Scientist: The target is the Trp operon repressor, possibly just one domain of it. Its site is a mostly helical surface bearing several arginines, small polar residues and a tyrosine.

The target sequence is: MQLDKLRGKELDQLFTAIMKMDSLEDCYTLFEDLATVNEIQALAQRLEVARQLREGNTYHKIEKATGASTATISRVKRCLNYGSGGYDLALARLGLIEQEVADN

The starting design, a helical minibinder of 84 residues, is: GYEELMVELKQARALLDQIRAAPDSRELVNQFDDKHEEVSAKATALKAKLSGDEKRKVEEFLARLQRIEDDVQKVLEAYKKANQ

Predicted complex (target, then binder):
């Protein structure tokens, strides 16, 4: 994983702070200060693209629904196929896809 | 402008060649994906400001970029089949 190169006290602190949020409202409060609107929107878009790819939707349908470019959709698809499994983990935890052996 | 886009296209093609030589390199694939997103965004923004023949040139550019992406995908699929 590329993030292993960045592993350290500061990155651990960031992820731990996110883990400590107790509500959706806490997350909105944290990210209001932590990130730009464009950064948040890009992250949200990529997660929704992943969800729609798992539904089997075409690139054209995903572009129309999300505004994501084909380049963005291809990148997300590549992460789904060759990445860390993070999208599937998140989507399964949200109840948006079936859990299989990914929780092992 | 358009000249800058053509330079970016050459860089994308160079990354494809590097991926062909090292299809297991996640770093090269990430570099290509970064380039692909950047160039697509620049081209789409330029296209929105154009009409007629100039717009058509940018659309043809985007089609060429897409073919490079398709080739990257083919290389990665072939590598995956050959190794699992």
């Amino acid at each position: 994983m590329q993030l292993d190169k960045l592993r350290g006290k500061e990155l651990d602190q960031l992820f731990t702070a996110i883990m400590k949020m107790d509500s959706l409202e806490d997350c909105y409060t944290l990210f209001e200060d932590l990130a730009t609107v464009n950064e948040i929107q890009a992250l949200a878009q990529r997660l929704e693209v992943a969800r729609q790819l798992r539904e089997g939707n075409t690139y054209h349908k995903i572009e129309k629904a999300t505004g994501a470019s084909t380049a963005t959709i291809s990148r997300v698809k590549r992460c789904l196929n060759y990445g860390s499994g993070g999208y599937d983990l998140a989507l399964a935890r949200l109840g948006l896809i079936e859990q299989e052996v990914a929780d092992n | 402008g358009y000249e800058e886009l053509m330079v970016e296209l050459k860089q994308a093609r160079a990354l494809l060649d590097q991926i062909r030589a090292a299809p297991d390199s996640r770093e090269l694939v990430n570099q290509f994906d970064d380039k692909h997103e950047e160039v697509s965004a620049k081209a789409t923004a330029l296209k929105a400001k154009l009409s007629g023949d100039e717009k058509r040139k940018v659309e043809e550019f985007l089609a060429r970029l897409q073919r490079i992406e398709d080739d990257v995908q083919k290389v990665l699929e072939a590598y995956k089949k050959a190794n699992q």

Colleague: All structures and binding outcomes here come from computation, not measurement. Each design is compared with the parent, meaning the best design so far.

Scientist: What does Glu37→Asp do in the binder's second helix?

Colleague: It is predicted to destabilize the complex. Glu37 forms salt bridges with the target's Arg46 and Arg75, rests against its Ala71 and Thr72, and hydrogen-bonds to that threonine. Aspartate gives no reliable docking. It keeps the charge but is one carbon shorter, so reach probably matters.

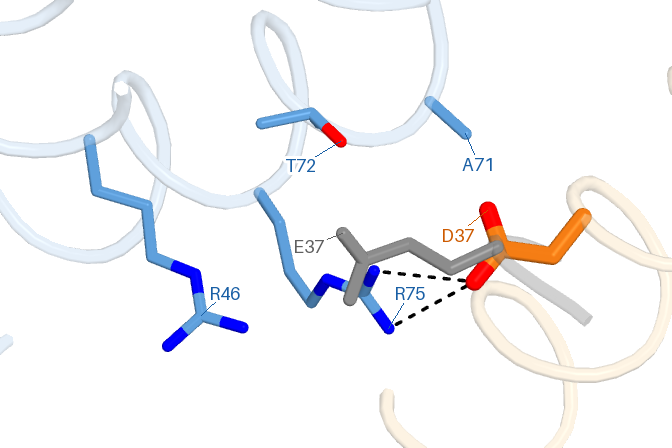
Glu37→Asp, with the old side chain gray, the new one orange, and target Arg46, Ala71, Thr72 and Arg75 blue. Dashes in these pictures mark polar contacts in a single prediction; only those that persist from model to model count as bonds in the text.

Scientist: And His36→Arg/Lys57→Arg?

Colleague: Predicted binding is about the same, so the parent stays. Arg36 keeps histidine's contact with target Ala71 and adds a hydrogen bond to target Ser74, without evident benefit. Position 57, in the third helix, makes no lasting contact with either side chain.

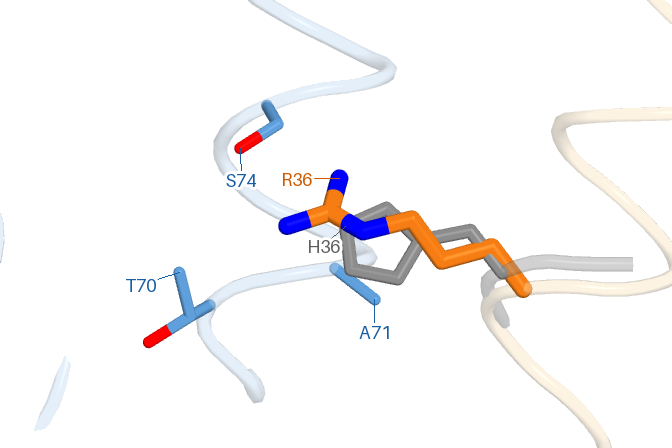
His36→Arg beside target Thr70, Ala71 and Ser74.

Scientist: What about Asp33→Glu, in the second helix?

Colleague: That design is predicted to bind worse. Asp33 lies against target Arg75 and Arg78, forming a salt bridge with the latter. With glutamate, the binder's placement becomes uncertain. The charge is unchanged, which suggests the extra length fits poorly.

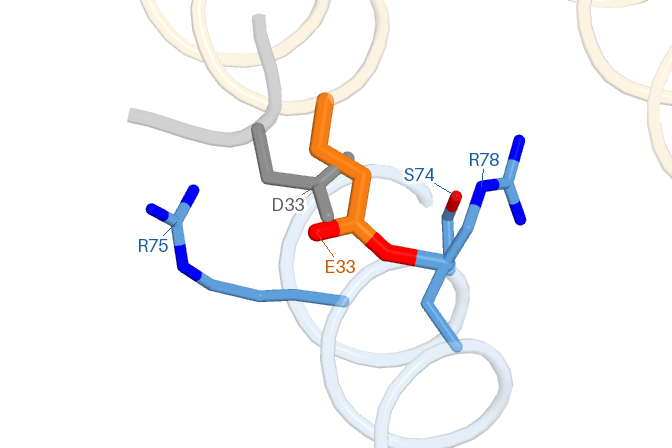
Asp33→Glu with target Ser74, Arg75 and Arg78.

Scientist: How does Gln66→Phe fare in the third helix?

Colleague: It is predicted to destabilize the complex. Gln66 only grazes target Thr70, so lost contacts explain little. A bulky ring may be hard to accommodate, but there is no trustworthy bound structure to confirm that.

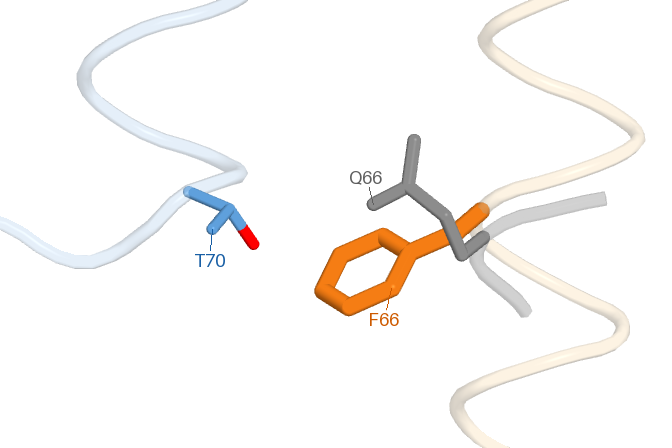
Gln66→Phe near target Thr70.

Scientist: What happens with Ser40→His?

Colleague: This design is predicted to bind better and becomes the parent. Serine, on the second helix, scarcely reaches target Ala71. Histidine sits against that alanine and hydrogen-bonds to target Thr70, so a larger polar side chain seems to close a gap.

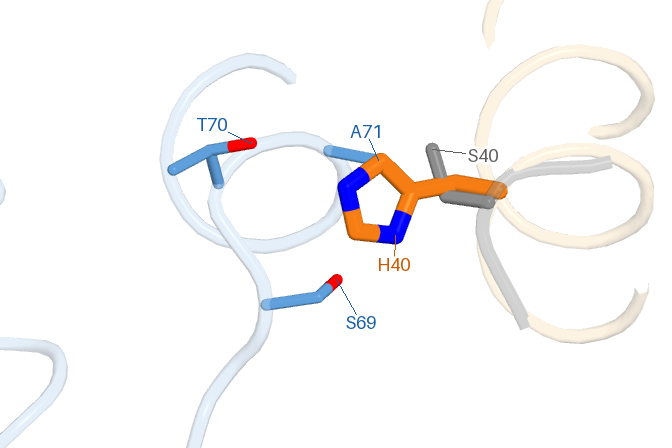
Ser40→His with target Ser69, Thr70 and Ala71.

Scientist: With His40 in place, what does Asp33→Leu/Asp34→Ser do?

Colleague: The pair is predicted to destabilize the complex greatly. In the parent, Asp33 pairs with target Arg78 and Asp34 with target Arg75. Neither replacement is charged, and no dependable binding mode emerges. Losing both salt bridges is a likely cause, though the mutations' separate effects are unknown.

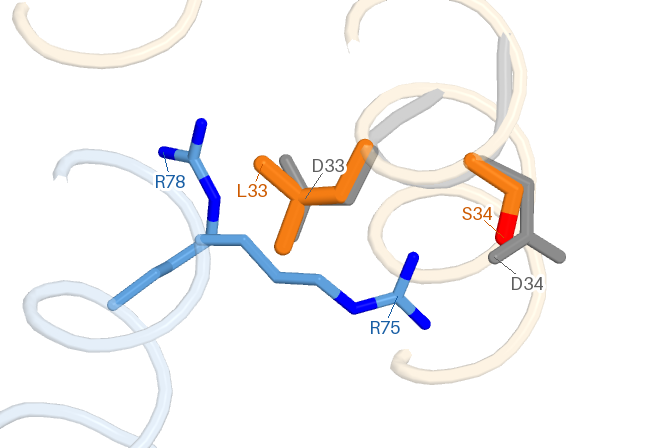
Asp33→Leu/Asp34→Ser laid onto the parent's pose, with target Arg75 and Arg78.

Scientist: And Glu37→Asn?

Colleague: It is predicted to bind far worse. The parent's glutamate contacts target Ala71, hydrogen-bonds to target Thr72 and pairs with target Arg75, whereas the asparagine design cannot be placed reliably. Aspartate sacrifices length here, and asparagine sacrifices charge too, so both properties probably count.

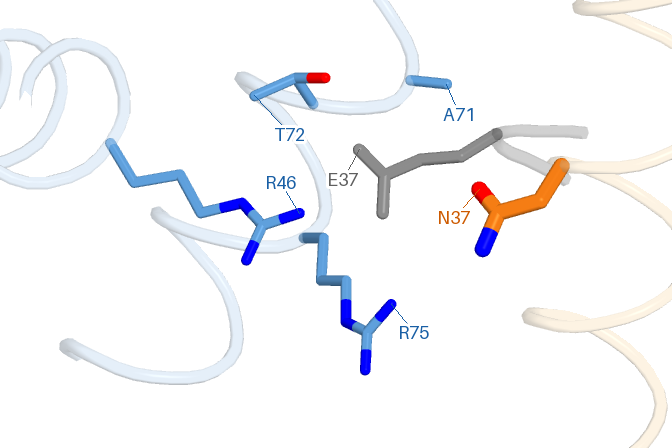
Glu37→Asn with target Arg46, Ala71, Thr72 and Arg75.

Scientist: What comes of Val72→Ala, in the third helix?

Colleague: Alanine is predicted to destabilize the complex. Both side chains merely brush target Arg78, so the contacts don't explain the result. Valine's bulk might support the binder's own packing.

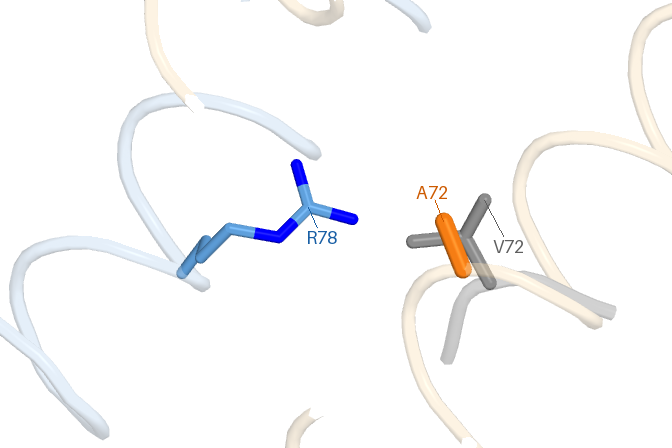
Val72→Ala near target Arg78.

Scientist: And next door, Gln73→Asp?

Colleague: That mutation is predicted to stabilize the complex, and it carries forward. Glutamine hardly meets target Arg78, while aspartate lies against it and forms a salt bridge, plausibly the source of the gain. Nearby, binder Glu69 gains packing with that arginine and a hydrogen bond to target Ser74, and binder Glu77 gains a hydrogen bond to target Tyr82. The binder's Val29 and Asp33 lose their packing against the arginine.

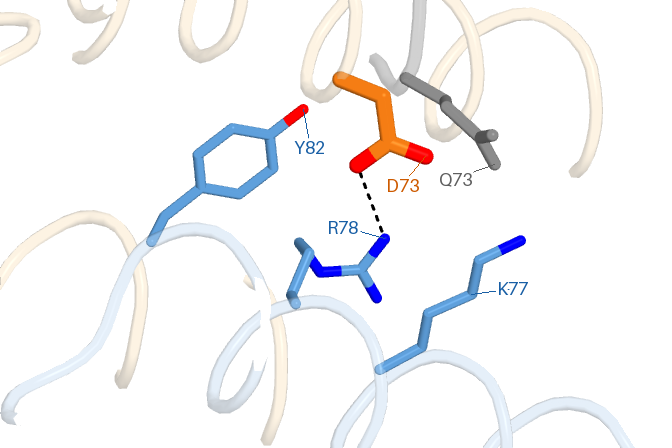
Gln73→Asp with target Lys77, Arg78 and Tyr82.

Scientist: How does Asp33→Gln compare with that parent?

Colleague: It is predicted to bind far worse. Glutamine lies against target Arg75 and Arg78, but a hydrogen bond replaces the salt bridge to Arg78, and binder Asp73 loses its packing there. A neutral amide appears to be a poor substitute for the charge.

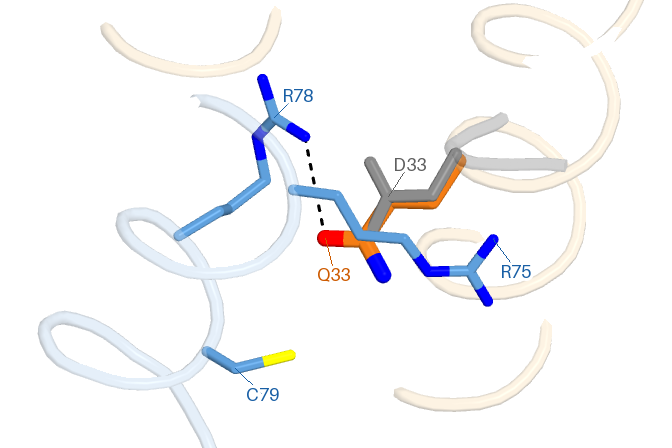
Asp33→Gln with target Arg75, Arg78 and Cys79.

Scientist: What about Asn30→Ser/His36→Tyr, both in the second helix?

Colleague: Together they are predicted to destabilize the complex severely. Serine loses asparagine's hydrogen bond to target Gln2 and only skims that residue and target Arg75. Tyrosine, like histidine, rests on target Ala71. Packing against target Arg78 shifts from binder Asp73 to Asp33. The missing bond or the larger ring could be responsible, but neither is tested alone.

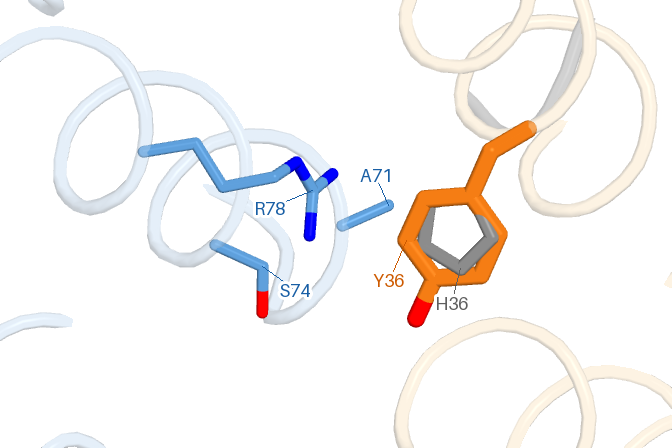
His36→Tyr with target Ala71, Ser74 and Arg78.

Scientist: And Glu27→Thr/Asp33→Tyr, along the same helix?

Colleague: This design is predicted to bind far worse. In the parent, Glu27 contacts target Gln2 and forms a salt bridge with target Lys5, while Asp33 contacts target Arg75 and pairs with target Arg78. The variant has no convincing bound arrangement. Removing two acids that face basic residues probably hurts, and tyrosine may also crowd the site.

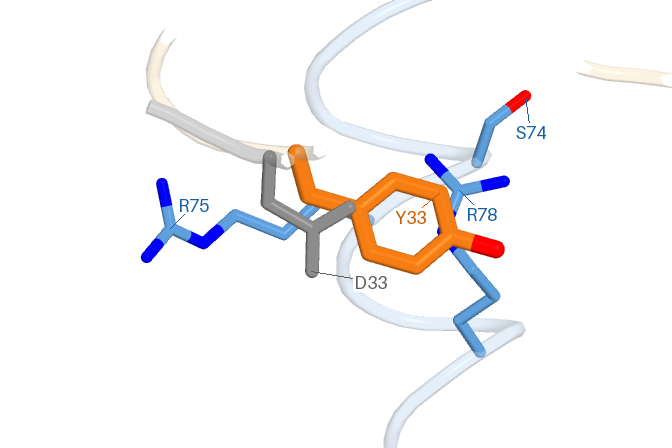
Asp33→Tyr laid onto the parent's pose, with target Ser74, Arg75 and Arg78.

Scientist: What does Arg26→Ser/Glu69→Asp do?

Colleague: The pair is predicted to stabilize the complex, and both mutations join the parent. Arg26 grazes the target's Gln2, Cys79, Tyr82 and Gly83, whereas serine grazes its Met1 and Gln2. Asp69 keeps glutamate's hydrogen bond to target Ser74 and salt bridge to target Arg78, trading packing against that arginine for a backbone hydrogen bond.

Binder Val29 and Val72 now press against the arginine, while Asp73 stops doing so, and binder Lys80 loses a hydrogen bond to the backbone of target Asn81. A closer fit or less positive charge near a basic surface could help, but neither mutation can be credited alone.

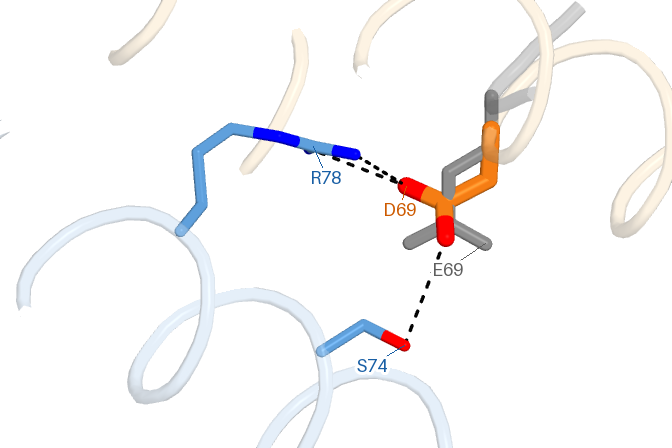
Glu69→Asp with target Ser74 and Arg78.

Scientist: How about His40→Asn?

Colleague: Predicted binding hardly changes, and His40 stays. Asparagine keeps both the hydrogen bond to target Thr70 and the contact with target Ala71, while binder Gln66 gains a hydrogen bond to target Ser74. The ring itself seems dispensable.

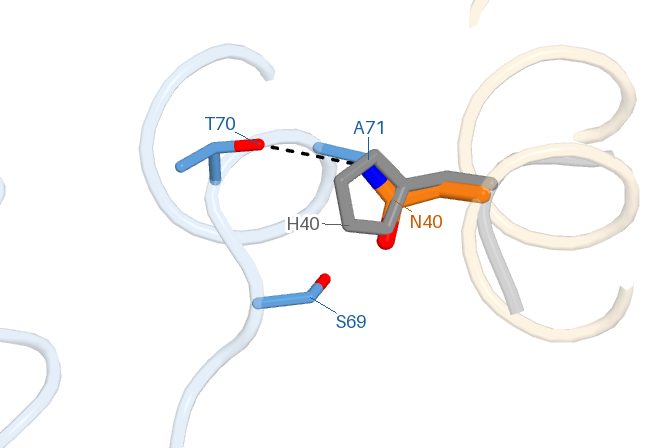
His40→Asn with target Ser69, Thr70 and Ala71.

Scientist: And Glu27→Asp/Asn30→Glu?

Colleague: The complex is predicted to be about as stable, so neither is kept. Both new residues hydrogen-bond to target Gln2, but their predecessors' packing against it is gone, as is the salt bridge from position 27 to target Lys5. That bridge may be minor, or the added acid may compensate.

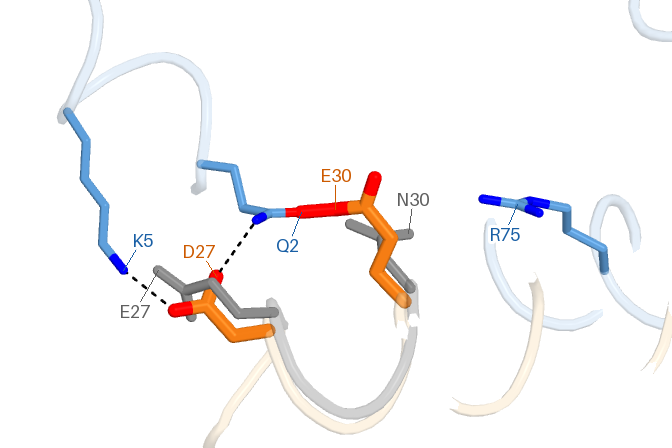
Glu27→Asp/Asn30→Glu with target Gln2, Lys5 and Arg75.

Scientist: What happens with Asp73→Asn?

Colleague: It is predicted to bind about equally well, leaving the parent in place. A hydrogen bond to target Arg78 replaces the salt bridge. Aspartate's advantage over glutamine may therefore owe more to its shorter length than to its charge.

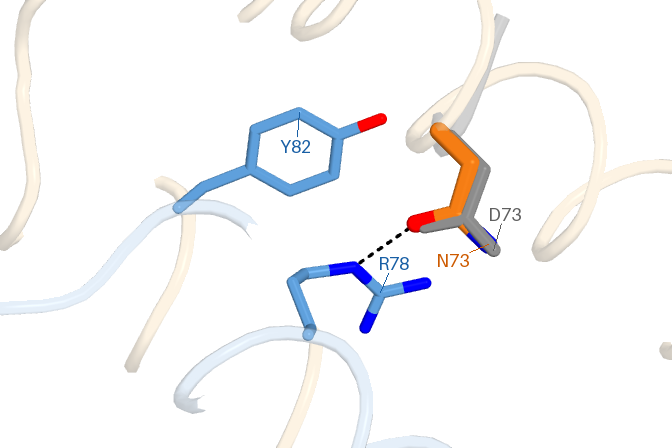
Asp73→Asn with target Arg78 and Tyr82.

Scientist: Which design is best overall?

Colleague: The one carrying Arg26→Ser/Ser40→His/Glu69→Asp/Gln73→Asp, which is predicted to bind far better than the start and has a confidently modelled interface.

Its sequence is: GYEELMVELKQARALLDQIRAAPDSSELVNQFDDKHEEVHAKATALKAKLSGDEKRKVEEFLARLQRIDDDVDKVLEAYKKANQ

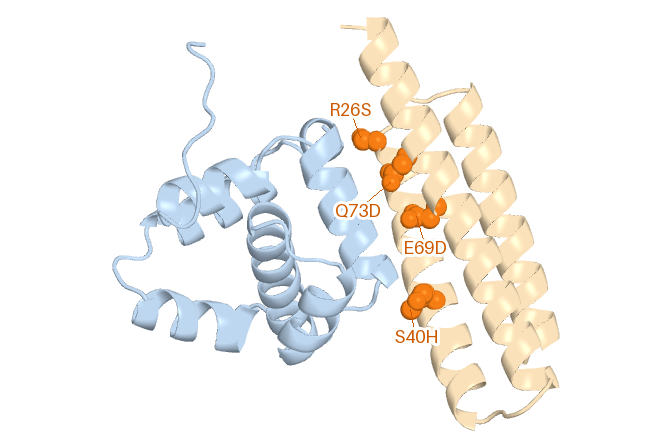
The final complex, with the target pale blue, the binder pale orange, and side chains that differ from the start as orange spheres.

Scientist: So what does this target want from a binder?

Colleague: The predictions favor acids of suitable length facing its arginines. On the binder's second helix, that means a short Asp33 for target Arg78, Asp34 for target Arg75, and a longer Glu37 reaching target Arg46 and Arg75. Position 40 suits histidine or asparagine, either of which can bond to target Thr70, while polar residues at 27 and 30 engage target Gln2.

On the third helix, Asp69 and either aspartate or asparagine at 73 meet target Arg78, with binder Val29, Val72 and Leu76 packed around it. Binder Leu76, Glu77 and Lys80 contact target Tyr82, though these positions are untested.

The predictions argue against neutralizing or lengthening Asp33, shortening Glu37, trimming Val72, placing phenylalanine at 66, or combining Ser30 with Tyr36. Even when a mutation preserves charge, its side chain still needs the reach that suits its partner.